User: How can an antibody grip a site that mixes hydrophobic side chains, acidic groups and exposed backbone across helices and loops? The target is a Bacillota anaerobic benzoate catabolism transcriptional regulator, or possibly one domain of it.

Target sequence: MKEKKPINLEIGQNVKQIRENAGLTQERLAELIGLGVKHLSAIECGAVGVSLATLKQLCVLLSVPADAILFGIESSNSEAERSAALQFLTDRLSHLPDADFWATKEILDKLLEVMARSR

Starting antibody Fv, heavy and light: VH: EVQLVESGGGLVQPGGSLRLSCAASGFSISGPPIHWVRQAPGKGLEWVASIKYNVGVISYADSVKGRFTISADTSKNTAYLQMNSLRAEDTAVYYCARQEWLRLGPTSPRYAPYIAYWGQGTLVTVSS VL: DIQMTQSPSSLSASVGDRVTITCRASQSIGSRLAWYQQKPGKAPKLLIYSASNLLSGVPSRFSGSRSGTDFTLTISSLQPEDFATYYCQQNYNTPLTFGQGTKVEIK

Modelled complex:
């Protein structure tokens, strides 16, 4: 896995949140700004950085100030709580030895499958 | 200066149609989300519809779905609310409003969107 | 849909009084709440956004706070120009919804 720069992770998450706030899919936003869907997905997950050209396009298209993309938008309490819990779990998982990580992932996959069936 | 001016209100019979206009100045109508909010006489505020022109996203309140259509004409810098199959309960002052991204404080660089600019309103009366 | 329950529906107060208006959301909305002031025959005016942030130019006697799904607008010392109707509005999901309003009248 490529090491992702912290700034790209932060801005990527902000782009994702702003896109979802606008009611857009990745496919639709990518179409509107003239990017490939894989490129937009890579931006949102922090695998690549947002160019200044793309930043300007997003500001104009979505009518958002650049600071909203750079620093983020307000989240709900339940969204903020969920996001913090996810970050905590991710941090704990990232520090596991490989064998423990894969074992934990398999247990989580089975748990989530069971929960999906009971709904 | 940012301004929104509604027009097109008036008296109309039940079952009739009316088109409201919202002329914008000081900004492009295509940029920010534009909302219609109404207020029946002596009553509270009710959100009706919104349009995010640049991204093609439109939303309606359930009370008006299928009867009202929100649109915009960027060449005239004007938003519209086409109201069909009007009912007595549609009688209200109709406001056009602009959403704005507001900073969450001097020590926070984060933003959130809120309706901040309102027109003066236009009265629609649905009566026999 | 998110219901906004505002109380009281009306209140009578004197100049100088402390006034408190409450608004409860039917589900968690975080801090995605605005307060509007409306005077007769006028459009609503935004006072507070994100539960507690005063819009530029709004007097400091106005304040907003949040406790869970309960939101409060406080006027610390009521002035003659503050007699109006106040609305909360959730900005979390469409349809955007308002409280029913609180009319603040001269006692």
């Amino acid at each position: 896995m490529k090491e992702k720069k912290p700034i790209n992770l932060e801005i990527g998450q902000n782009v994702k949140q702003i896109r979802e706030n606008a009611g857009l899919t990745q496919e639709r936003l990518a179409e509107l700004i003239g990017l490939g869907v894989k490129h937009l997905s890579a931006i949102e997950c922090g695998a690549v950085g947002v160019s200044l050209a793309t930043l300007k396009q997003l500001c104009v298209l979505l009518s958002v100030p650049a600071d909203a993309i750079l620093f983020g938008i307000e989240s709900s309490n339940s969204e903020a709580e969920r996001s913090a819990a996810l970050q905590f779990l991710t941090d704990r998982l990232s520090h596991l030895p490989d064998a423990d990580f894969w074992a934990t992932k398999e247990i989580l996959d089975k748990l989530l499958e069971v929960m999906a069936r009971s709904r | 200066e940012v301004q929104l001016v509604e027009s097109g209100g008036g008296l109309v019979q039940p079952g009739g149609s009316l088109r409201l206009s919202c002329a914008a100045s000081g900004f492009s109508i295509s940029g920010p989300p534009i909302h219609w909010v109404r207020q029946a006489p002596g009553k509270g505020l009710e959100w009706v519809a919104s349009i995010k022109y640049n991204v093609g996203v439109i939303s309606y309140a359930d009370s008006v779905k299928g009867r009202f259509t929100i649109s915009a004409d960027t060449s005239k810098n004007t938003a519209y609310l086409q109201m069909n199959s009007l009912r007595a309960e549609d009688t209200a002052v109709y406001y056009c409003a602009r959403q704005e991204w507001l900073r969450l404080g001097p020590t926070s660089p984060r933003y959130a969107p809120y309706i901040a600019y309102w027109g003066q309103g236009t009265l629609v009366t649905v009566s026999s | 849909d998110i219901q906004m329950t505002q109380s009281p529906s009306s209140l009578s107060a004197s100049v100088g009084d402390r006034v408190t208006i409450t608004c409860r959301a039917s589900q968690s909305i975080g801090s995605r709440l605005a307060w509007y002031q409306q005077k007769p025959g006028k459009a609503p005016k935004l006072l507070i956004y994100s539960a507690s942030n005063l819009l530029s130019g709004v007097p400091s006697r106005f304040s907003g706070s949040r406790s869970g799904t309960d939101f409060t607008l406080t006027i610390s010392s009521l002035q003659p120009e503050d007699f109006a109707t106040y609305y909360c509005q959730q900005n979390y999901n469409t349809p955007l919804t308002f409280g029913q309003g609180t009319k603040v009248e001269i006692k």

Reply: It has to cover the hydrophobic surface while giving partners to the polar groups it buries. The structures here are models, so every effect on binding is a prediction and not a measurement. Numbering runs sequentially along each chain.

User: Heavy Trp101, in CDR-H3, hydrogen-bonds to the backbone of target Ser63 and lies against Val64, Pro65 and Ile73. Should W101Y be avoided?

Reply: Yes, predicted binding drops. Tyrosine keeps the hydrophobic contacts but loses the hydrogen bond, probably because its hydroxyl cannot stand in for the indole NH. The starting design remains the running best.

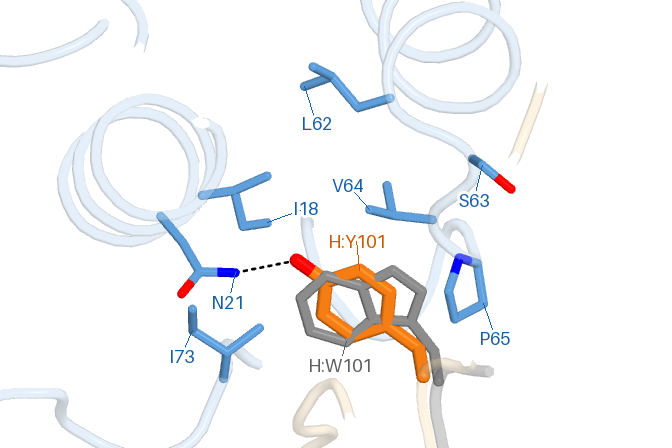
Heavy W101Y is shown near target Ser63, Val64, Pro65 and Ile73, with the old side chain gray, the new one orange and target residues blue. In every panel, a dashed line is a polar contact in that particular model; the discussion ignores those that don't recur across predictions.

User: Heavy Lys52, in CDR-H2, hydrogen-bonds to the backbone of target Asn21, while light Ser31, in CDR-L1, grazes Glu74. Does heavy K52M/light S31G undermine what the running best does well?

Reply: No, it builds on it: predicted binding improves, and both edits carry forward. Met52 trades the hydrogen bond for contact with target Ala22 and Leu62, and heavy Val57 now meets Leu24. Light Gly31 only skims Glu74 and Glu81. An uncharged side chain plausibly suits this hydrophobic patch, though this variant cannot separate the edits.

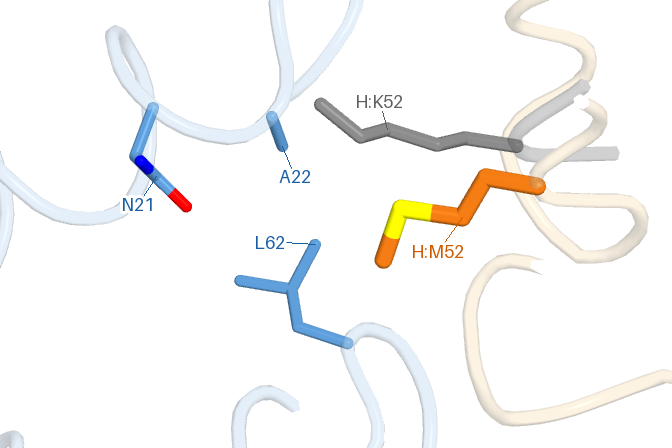
Heavy K52M is shown with target Asn21, Ala22 and Leu62.

User: Heavy Pro32, in CDR-H1, brushes target Ser63, and heavy Val55, in CDR-H2, nestles against Leu24, Leu32 and Leu61. Which way does binding move with heavy P32Q/V55L?

Reply: Sharply downward in the prediction, so neither edit stays. Gln32 remains peripheral, and Leu55 touches target Leu62 in place of Leu32. Heavy Gly31 gains a backbone hydrogen bond to Ser63, but heavy Met52 loses Leu62 and heavy Val57 loses Leu24. The larger leucine may crowd its neighbors, or removing proline may loosen CDR-H1.

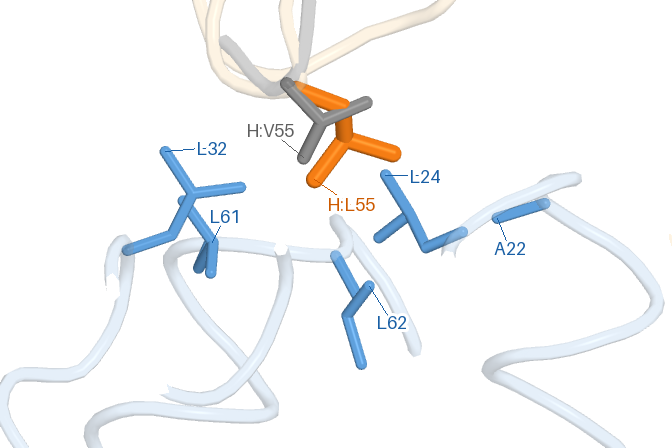
Heavy V55L is shown with target Leu24, Leu32, Leu61 and Leu62.

User: I need a binder at least as good as the running best. Does heavy W101T, replacing the ring that spans target Ser63, Val64, Pro65 and Ile73, clear that bar?

Reply: No, it is predicted to fall far short, and Trp101 stays. No reliable bound arrangement emerges, so the new contacts are unknown. Threonine is probably too small to cover that surface.

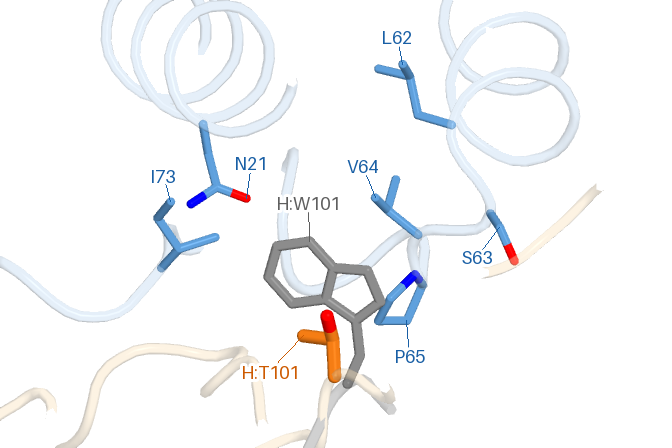
Heavy W101T, laid onto the earlier design's pose, is shown with target Ser63, Val64, Pro65 and Ile73.

User: Heavy Ala112, in CDR-H3, rests against target Glu74. With A112P, would the antibody hold on more firmly?

Reply: No, much less firmly by prediction, so alanine stays. This variant has no dependable modeled pose either. Proline removes a backbone NH and restricts the chain's angles, which may distort the loop beside Glu74.

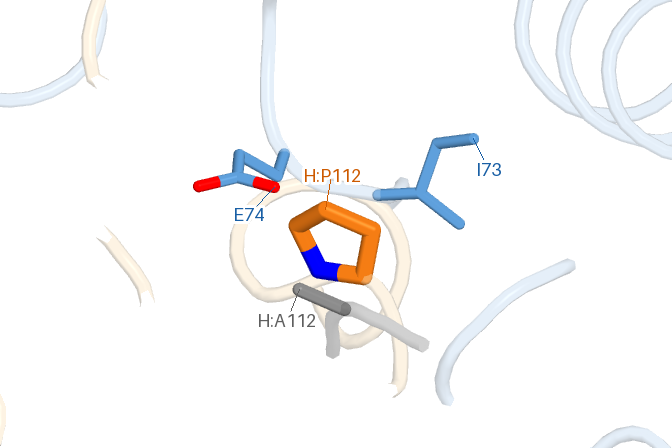
Heavy A112P, laid onto the earlier design's pose, is shown with target Ile73 and Glu74.

User: Heavy Pro109, also in CDR-H3, contacts target Phe71 and Phe88. Is binding diminished in the P109R variant?

Reply: No, predicted binding is enhanced, and this becomes the running best. Arg109 gives up Phe88 but keeps Phe71 and forms a salt bridge with target Asp67. Arginine likely fits because its hydrocarbon stem can lie against a ring while its charged tip reaches the acid.

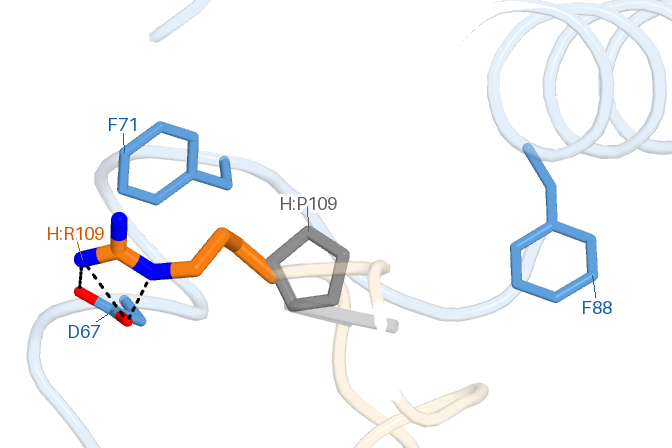
Heavy P109R is shown with target Asp67, Phe71 and Phe88.

User: With heavy Arg109 on target Asp67 and Phe71, and light Gly30 of CDR-L1 just reaching Glu81, should heavy R109T/light G30D be avoided?

Reply: Yes, predicted binding drops steeply, and both are discarded. Thr109 keeps Phe71 but loses the salt bridge. Light Asp30 hydrogen-bonds to target Ser78, and heavy Arg110 gains contact with Ile73, yet light framework Arg66 loses its salt bridge to Glu81. Removing positive charge and adding negative charge could each hurt on this acidic surface.

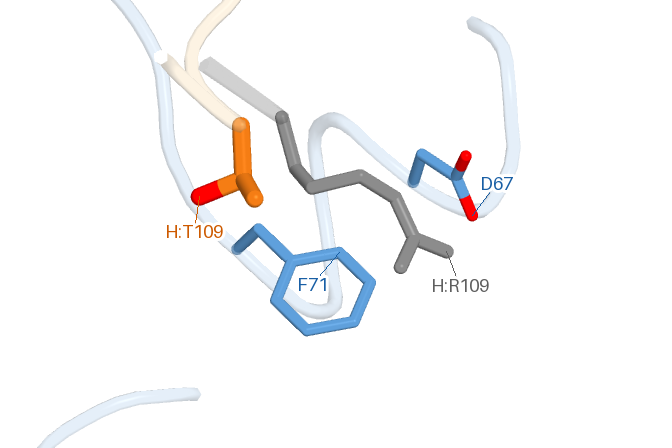
Heavy R109T is shown with target Asp67 and Phe71.

User: Heavy Pro113, in CDR-H3, has only glancing contact with target Asn21. Does P113I undermine the running best?

Reply: No, predicted binding improves, and the edit carries forward. Ile113 is just as marginal at Asn21, so the contacts do not explain the gain. An effect on the loop's shape is possible.

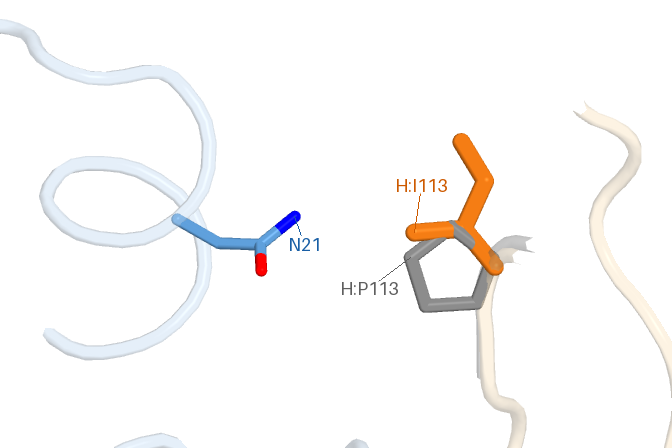
Heavy P113I is shown with target Asn21.

User: Heavy Ile113 skims target Asn21, while heavy Tyr114 leans on Glu74 and hydrogen-bonds to it. In which direction does heavy I113K/Y114L shift binding?

Reply: Downward, according to the prediction, so neither is kept. Lys113 hydrogen-bonds to Asn21, but Leu114 finds no lasting target contact. Heavy Trp101 and Arg110 shift their contacts, and heavy Asn54 and Trp101 lose their hydrogen bonds to the backbone of target Leu61 and Ser63. Losing the tyrosine hydroxyl may matter, but the lysine could also disturb the loop.

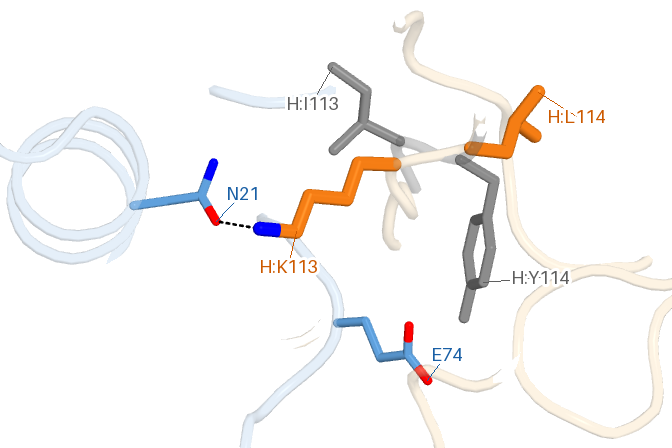
Heavy I113K/Y114L is shown with target Asn21 and Glu74.

User: Light Gly31 sits at the fringe of target Glu74. Is the reversion G31S at least as good as the running best?

Reply: Yes, it roughly matches it in predicted binding, and glycine stays. Serine only brushes Glu74 and Glu81. This suggests that heavy K52M supplied the earlier paired gain, although the background has since changed.

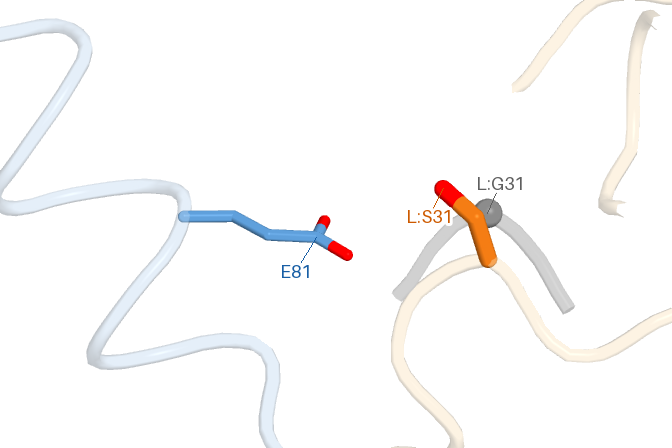
Light G31S is shown with target Glu81.

User: In CDR-H1, heavy Gly31 lightly touches target Leu62 and Ser63, and heavy Pro32 grazes Ser63. Would heavy G31Y/P32T give a firmer hold?

Reply: No, the predicted hold is weaker, and the running best stands. Tyr31 makes a backbone hydrogen bond to Ser63 and Thr32 stays marginal, while heavy Asn54 loses both its hydrogen bond and its packing with target Leu61. A reshaped CDR-H1 may displace CDR-H2, though either edit could be responsible.

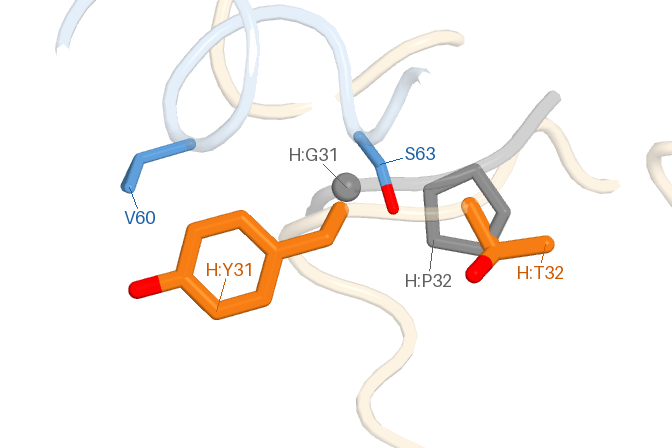
Heavy G31Y/P32T is shown with target Val60 and Ser63.

User: Light Tyr92, in CDR-L3, lies against target Ser76. Is binding diminished with Y92T?

Reply: No, predicted binding is about the same, and tyrosine is retained. Threonine makes no consistent target contact, so touching Ser76 from here apparently adds little.

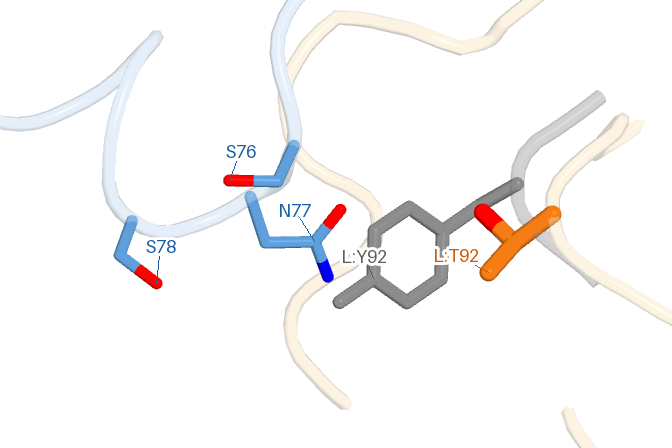
Light Y92T is shown with target Ser76, Asn77 and Ser78.

User: Heavy Trp101 still bonds to the backbone of target Ser63 and covers Val64, Pro65 and Ile73. Should W101H be avoided?

Reply: Yes, predicted binding falls, so tryptophan stays. Histidine keeps Val64 and Pro65 but loses Ile73 and the Ser63 bond, and heavy Asn54 loses its bond to target Leu61. Together with tyrosine and threonine, this suggests the position needs both the indole's breadth and its well-placed NH.

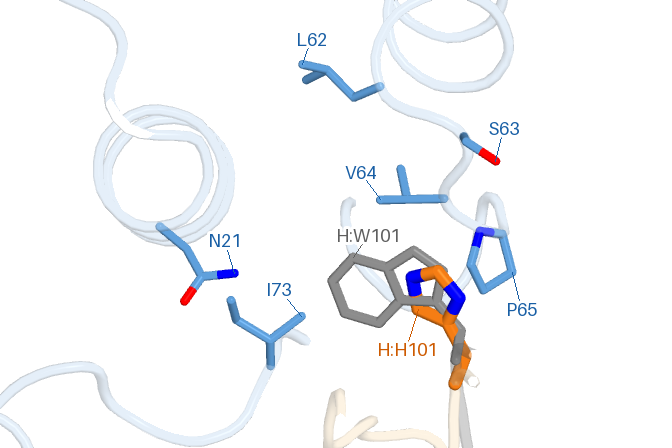
Heavy W101H is shown with target Ser63, Val64, Pro65 and Ile73.

User: Heavy Tyr111, in CDR-H3, covers target Pro65, Asp67 and Ala68, and its backbone hydrogen-bonds to the backbone of Gly72 and Glu74. Does Y111R undermine that?

Reply: No, it keeps pace in predicted binding, without replacing the running best. Arg111 preserves those contacts and adds a salt bridge to Asp67. That may bring little because heavy Arg109 already pairs with this acid.

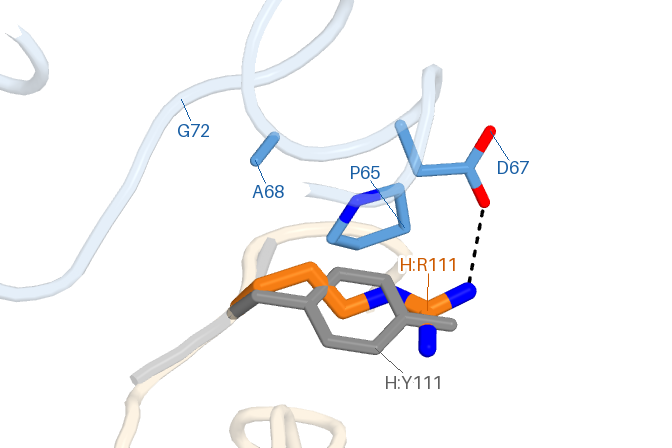
Heavy Y111R is shown with target Pro65, Asp67, Ala68 and Gly72.

User: For heavy Y111M, replacing the same ring over target Pro65, Asp67 and Ala68, which way does binding go?

Reply: No clear change is predicted, and tyrosine stays. Methionine keeps the same contacts and backbone bonds. Heavy Trp101 gains target Ala68, while heavy Met52 loses Leu62 and heavy Arg110 loses Phe71. Position 111 seems to rely on backbone pairing and a long side chain of no particular chemistry.

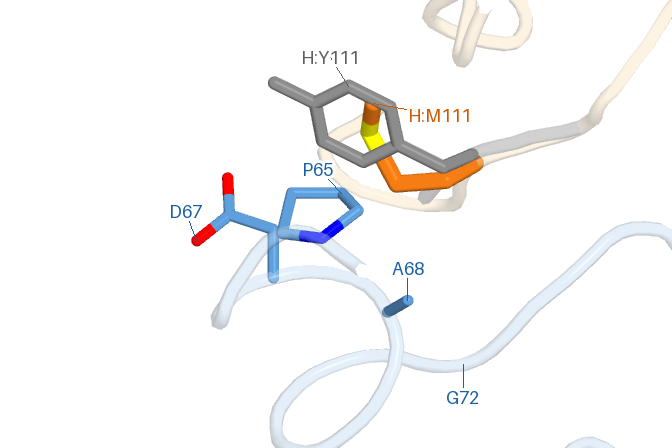
Heavy Y111M is shown with target Pro65, Asp67, Ala68 and Gly72.

User: Which design comes out best overall?

Reply: The one carrying heavy K52M/P109R/P113I and light S31G. It is predicted to bind far better than the start, with a confidently modeled interface.

Final sequences: VH: EVQLVESGGGLVQPGGSLRLSCAASGFSISGPPIHWVRQAPGKGLEWVASIMYNVGVISYADSVKGRFTISADTSKNTAYLQMNSLRAEDTAVYYCARQEWLRLGPTSRRYAIYIAYWGQGTLVTVSS VL: DIQMTQSPSSLSASVGDRVTITCRASQSIGGRLAWYQQKPGKAPKLLIYSASNLLSGVPSRFSGSRSGTDFTLTISSLQPEDFATYYCQQNYNTPLTFGQGTKVEIK

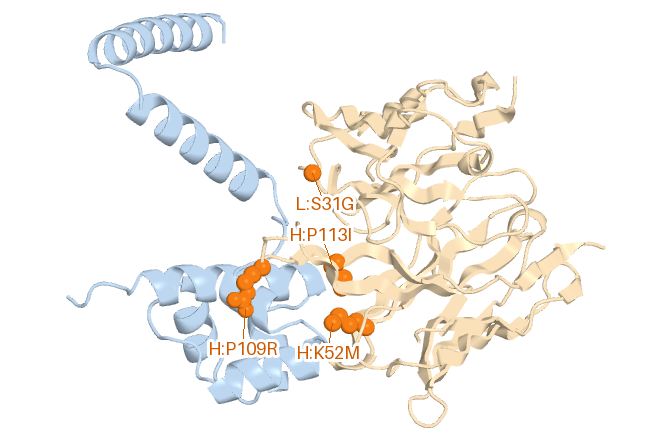
The whole final complex is shown with the target pale blue, the binder pale orange and side chains that differ from the start as orange spheres.

User: What does this target want from a binder?

Reply: The predictions favor hydrophobic cover from CDR-H2, with heavy Met52, Val55 and Val57 over target Ala22, Leu24, Leu32, Leu61 and Leu62, and heavy Asn54 bonding to Leu61's backbone. In CDR-H3 they favor tryptophan at 101, arginine at 109, alanine over proline at 112 and, for unclear reasons, isoleucine at 113.

The target's acids take positive or hydrogen-bonding partners in the model: heavy Arg109 for Asp67, heavy Tyr114 with light Arg32 and Ser50 for Glu74, and light Ser28 and Arg66 for Glu81. Heavy 111 accepts several long side chains with its backbone pairing intact, and light 31 and 92 tolerate the swaps tried.

The predictions argue against shrinking heavy Trp101 or putting proline at heavy 112. Less certainly, since these edits come in pairs, they discourage altering heavy Gly31 or Pro32, enlarging heavy Val55, removing heavy Tyr114, or placing an acid near target Glu81.